Target, an HTH luxR-type domain-containing protein from an Actinomycetes bacterium (possibly a single domain of it): MADDSSEEFAERAKRLTPREWRVVALSIEGVAAEDACAALGVAEGTLKSHKQAIRRKLGVPRGKRLERHLRENLESLPAGIRPTVAAAAEASMDPAIMERRVRLLLRLTLQELLEVADNADLRAALLQQTVQRITSEDADDARREVEELQIAARAIRDTFEKVRADIRSRGRE

Starting design, a 72-residue minibinder: SVYEINREDIRSLRRMGVRESRSLLKKLLRKIRRIFEKYPGYFFSERARELEELIEEVLEELEEMEEEERRR

The site was mostly helical. The binder's Leu13, Leu24, Leu25, Leu28 and Ile32 lay along a hydrophobic stretch that included target Leu105, Leu106, Leu110, Leu113, Val163 and Ile167. Glutamates on the binder's last helix faced target Arg62, Arg65, Arg68, Arg71 and Arg101. All structures and outcomes here were computed predictions, not lab measurements. Each mutant was made from the best design so far, the incumbent, and compared with it.

When Ser12 to Glu and Arg72 to Glu were introduced together, predicted binding weakened. Ser12, in the binder's first helix, had rested against target Ile167, while the terminal Arg72 had only grazed target Met93 and Pro95. The mutant could not be placed reliably on the target. A carboxylate beside Ile167 may have been unfavorable, but neither swap was tested alone.

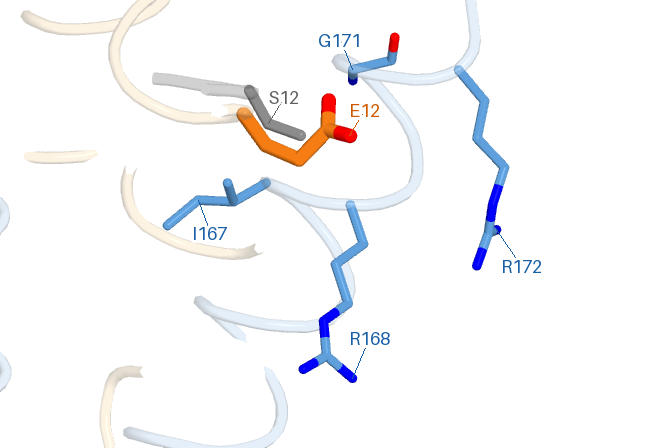
Ser12 to Glu near target Ile167, Arg168, Gly171 and Arg172, with the old side chain gray, the new one orange and target residues blue. Here and below, any dashes link polar atoms that lie close in one sampled model; only those that persist from model to model count as bonds in the text.

Swapped into the incumbent, Glu20 to Tyr and Glu57 to Asp impaired modelled binding. Glu20, in the second helix, had brushed target Arg170, and Glu57, in the last helix, had leaned on target Arg65. Removing one acid and shortening another near arginines could have cost attraction, though no dependable pose emerged to separate the effects.

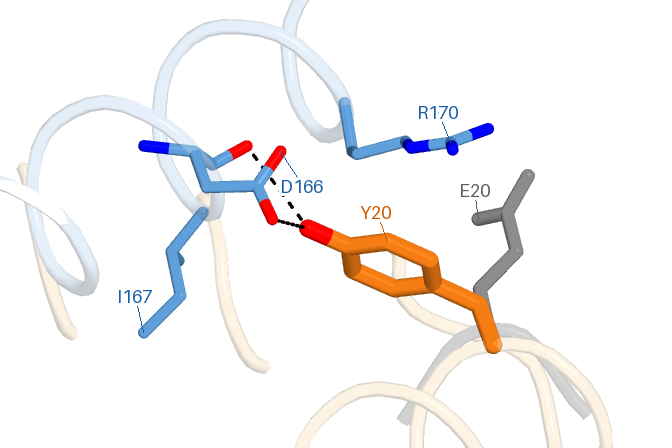
Glu20 to Tyr, with target Asp166, Ile167 and Arg170.

The predicted affinity of the mutant with Glu56 to Lys and Glu60 to Asp came out about even with the incumbent, which stayed. Both positions sat in the last helix. Glu56 had formed a salt bridge with target Arg62, whereas Lys56 found no lasting partner. Asp60 kept the bridge to target Arg68 but lost contact with target Lys64. The lost interactions appeared dispensable in this combination.

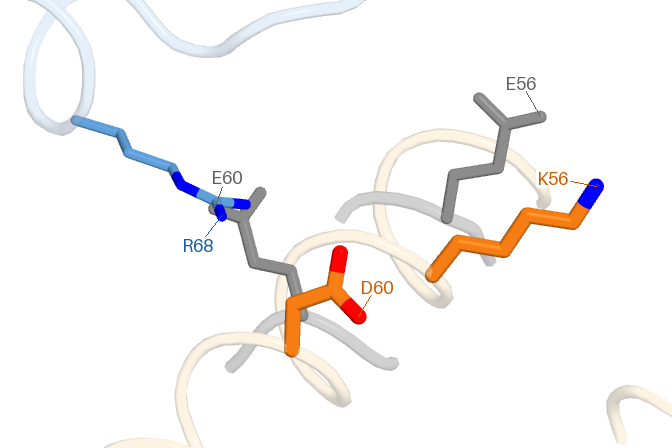
Glu60 to Asp and Glu56 to Lys, with target Arg68 and the old binder laid onto the new pose.

Predicted affinity for the Met16 to Ala mutant went down. From the loop after the first helix, Met16 had reached target Ile167 and Arg170. Alanine's lone methyl group probably could not cover that surface, and the mutant had no well-defined placement.

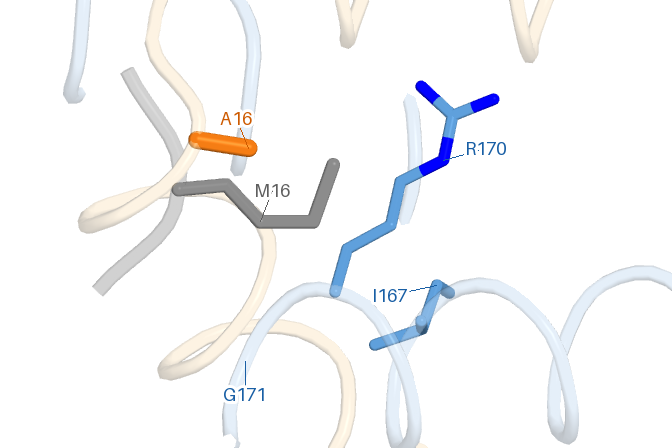
Met16 to Ala, laid onto the earlier pose, with target Ile167, Arg170 and Gly171.

The Ile5 to Leu mutant brought no real gain or loss in predicted binding and was not kept. In the N-terminal loop, Ile5 had touched target Arg107, Leu110 and Phe160; leucine, the same size but differently branched, retained only Leu110. Elsewhere, binder Ser23 gained a hydrogen bond to target Arg170 and several packing contacts came and went, perhaps balancing out.

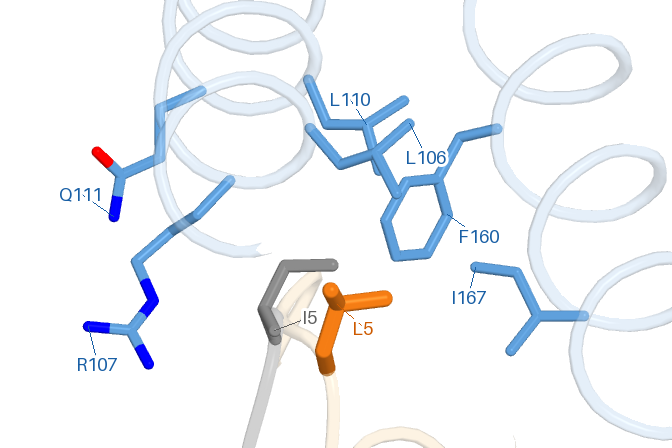
Ile5 to Leu, with target Arg107, Leu110, Gln111 and Phe160.

Set against the incumbent, the Arg14 to Ile mutant underperformed in the prediction. Arg14, in the first helix, had made only glancing contact with target Arg103, and the mutant's pose was uncertain, so the contacts did not explain the loss. One possibility was that a hydrophobic, beta-branched residue suited this helical position poorly.

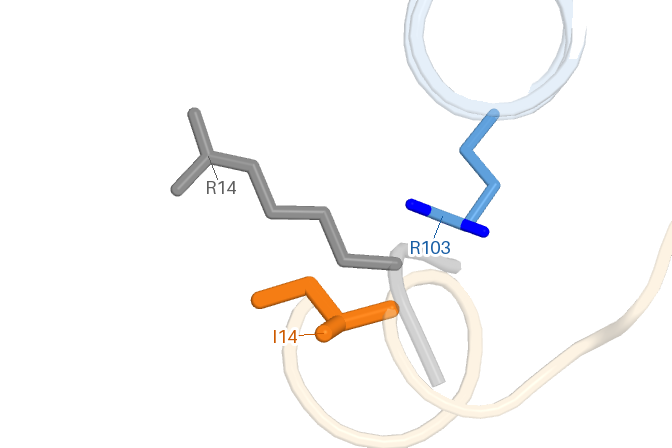
Arg14 to Ile, with target Arg103.

When Gly17 to Tyr was introduced, computed binding weakened sharply. Gly17 sat in the loop between the first two helices, just within reach of target Glu99, and the mutant found no clear placement. The ring may have been too bulky, or the turn may have needed backbone angles that only glycine adopts easily.

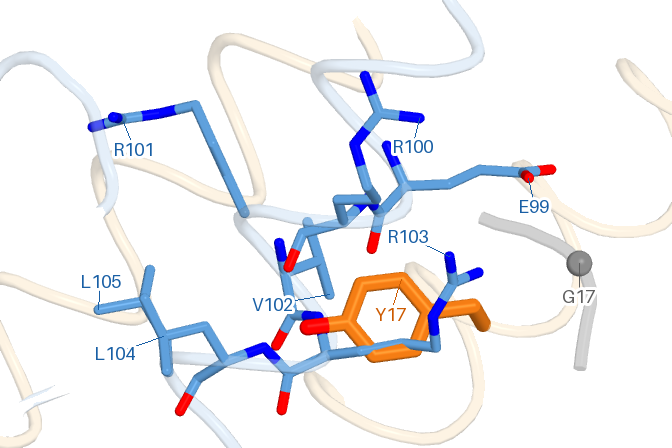
Gly17 to Tyr, laid onto the earlier pose, with target Glu99 through Leu105.

Swapped into the incumbent, Glu52 to Lys left predicted binding essentially unaltered and was not carried forward. Neither side chain at this last-helix position held a contact with the target, which probably explained why reversing the charge was tolerated. Binder Glu61 lost its contact with target Leu105 at no evident cost.

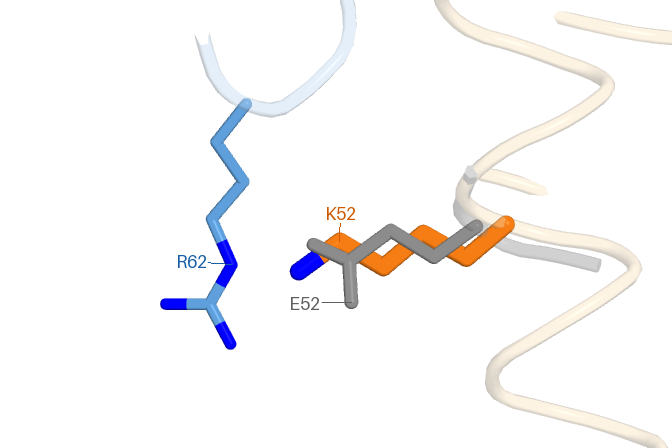
Glu52 to Lys, with target Arg62.

The modelled affinity of the Asp9 to Tyr mutant came out behind the incumbent. Asp9, in the first helix, had lain against target Arg164 and formed a salt bridge with target Arg168. No trustworthy pose was obtained with tyrosine, whose neutral ring presumably could not replace that charge pairing.

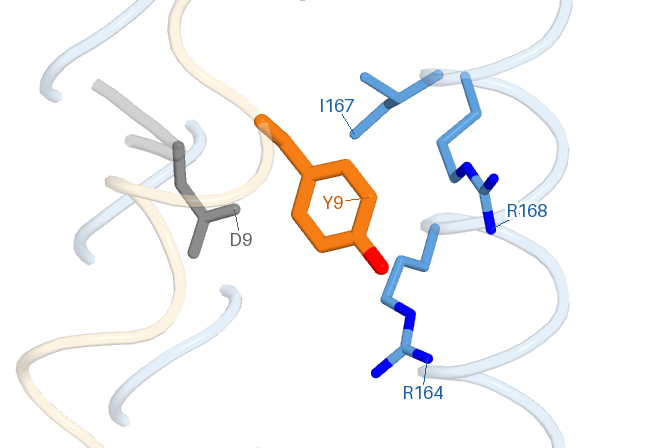
Asp9 to Tyr, with target Arg164, Ile167 and Arg168.

Predicted affinity for the mutant with Arg14 to Glu and Leu51 to Val stayed about the same, and the incumbent remained. Glu14, like the arginine, only skimmed target Arg103. In the last helix, Leu51 had nestled against target Leu113 and Val116, while the shorter valine met target Glu112 instead. This mutant alone could not show whether both swaps were neutral or their effects cancelled.

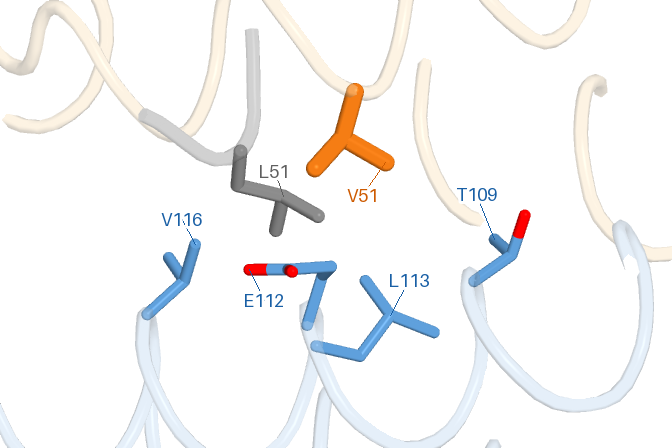
Leu51 to Val, with target Thr109, Glu112, Leu113 and Val116.

The Gly17 to Ala mutant was dropped, with far worse predicted binding. As with tyrosine, no reliable pose remained, and glycine's faint contact with target Glu99 hardly accounted for that. Since even a methyl group was so costly, the loop probably depended on glycine's backbone freedom or had no room for a side chain.

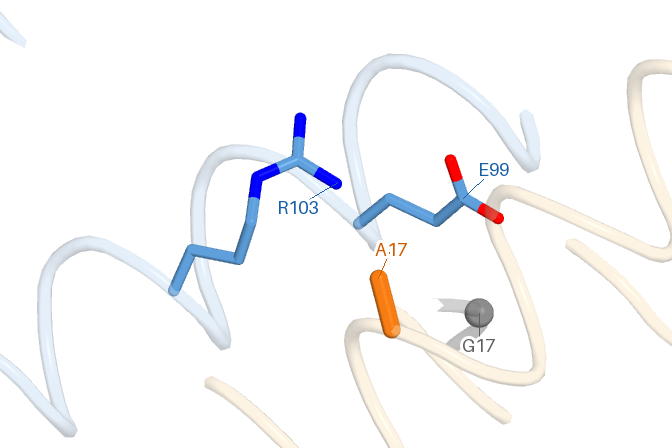
Gly17 to Ala, laid onto the earlier pose, with target Glu99 and Arg103.

Against the incumbent, the Met16 to Glu mutant was predicted to underperform by a wide margin. Methionine's contacts with target Ile167 and Arg170 gave way to an unresolved pose, although glutamate might in principle have paired with the arginine. Together with the alanine result, this suggested that the position needed both reach and nonpolar character.

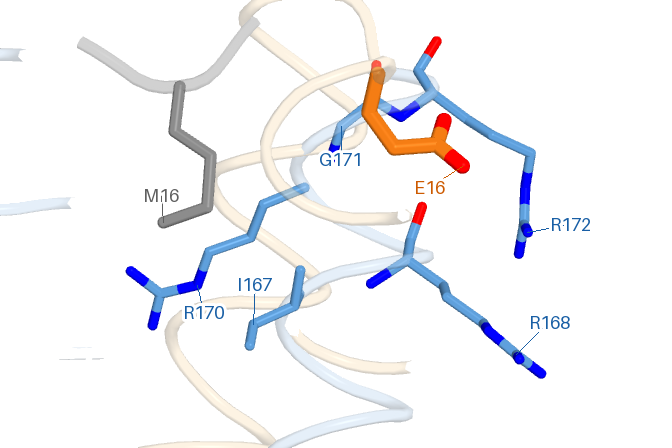
Met16 to Glu, laid onto the earlier pose, with target Ile167, Arg168 and Arg170.

When Arg14 to Glu was introduced alone, predicted binding improved, and this mutant became the incumbent. Contact with target Arg103 remained marginal, so the gain may have come from longer-range attraction between opposite charges. Merely removing the positive charge seemed insufficient, since isoleucine had done worse. The result also implied that Leu51 to Val had cancelled this benefit in the earlier pair.

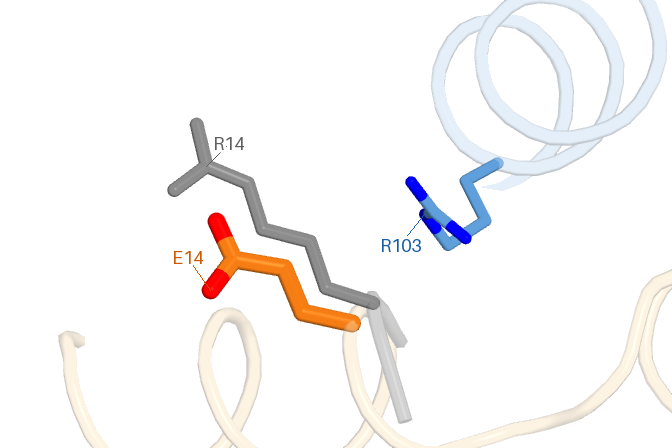
Arg14 to Glu, with target Arg103.

Swapped into the new incumbent, Tyr42 to Leu and Glu61 to Phe greatly boosted predicted binding, and both were carried forward. In the third helix, Tyr42 had touched target Leu149 and Ala152; leucine sat against target Ala152 and Ile156, while binder Phe44 gained contacts with target Asn119, Ala120 and Leu149. In the last helix, Glu61 had formed salt bridges with target Arg65 and Arg101. Phenylalanine gave these up but lay against both arginines and reached target Met98, Val102 and Leu105. Better burial of nonpolar surface plausibly outweighed the lost bridges, though neither swap could be credited separately.

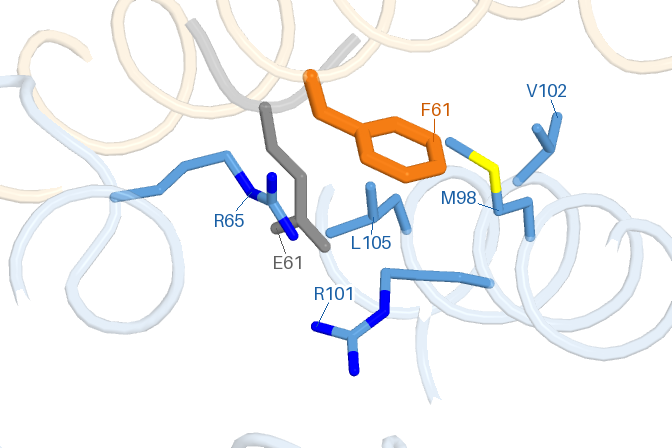
Glu61 to Phe, with target Arg65, Met98, Arg101, Val102 and Leu105.

The computed affinity of the Glu53 to Asp mutant came out ahead of that incumbent, and the swap was kept. Both acids, in the last helix, rested on target Arg62 and formed a salt bridge with it. With aspartate, binder Glu46 also bridged to that arginine, binder Glu57 replaced Glu60 against target Lys64, and binder Glu68 lost touch with target Met98. The shorter acid may have held Arg62 where Glu46 could share it.

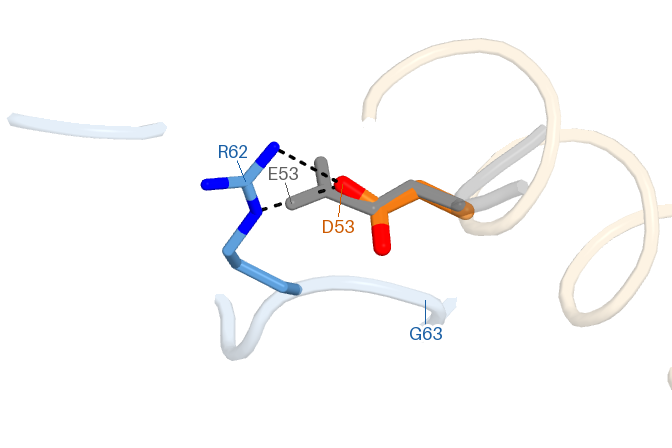
Glu53 to Asp, with target Arg62 and Gly63.

The best design overall carried Arg14 to Glu, Tyr42 to Leu, Glu53 to Asp and Glu61 to Phe. Its modelled interface was well defined, and it was predicted to bind far better than the start.

Final design: SVYEINREDIRSLERMGVRESRSLLKKLLRKIRRIFEKYPGLFFSERARELEDLIEEVLEFLEEMEEEERRR

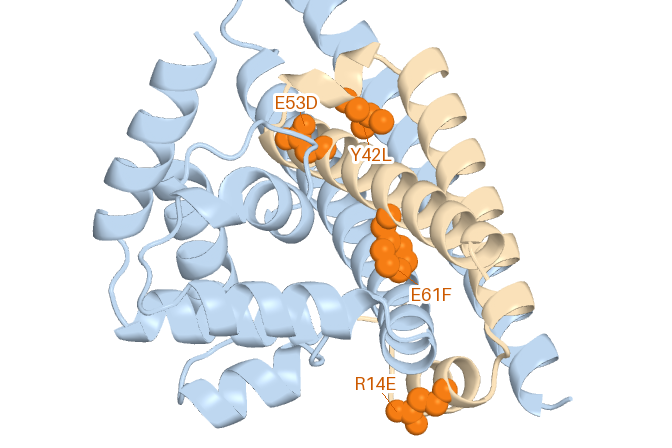
The final complex, with the target pale blue, the binder pale orange and side chains that differ from the start as orange spheres.

The predictions favored a hydrophobic binder face, built around Leu13, Leu24, Leu25, Leu28 and Ile32, with acids placed toward the target's surrounding arginines. Among the positions tested, they favored a long nonpolar side chain at 16, glycine at 17, leucine over valine at 51, and leucine at 42 together with phenylalanine at 61. The preferred acids were Asp9 by target Arg168, Glu14 near target Arg103 and Asp53 on target Arg62, although some salt bridges proved expendable. The predictions argued against adding a side chain at 17, shortening or charging residue 16, and placing tyrosine at 9 or isoleucine at 14. They also disfavored binder Glu12 with Glu72, and Tyr20 with Asp57, each tested only as a pair.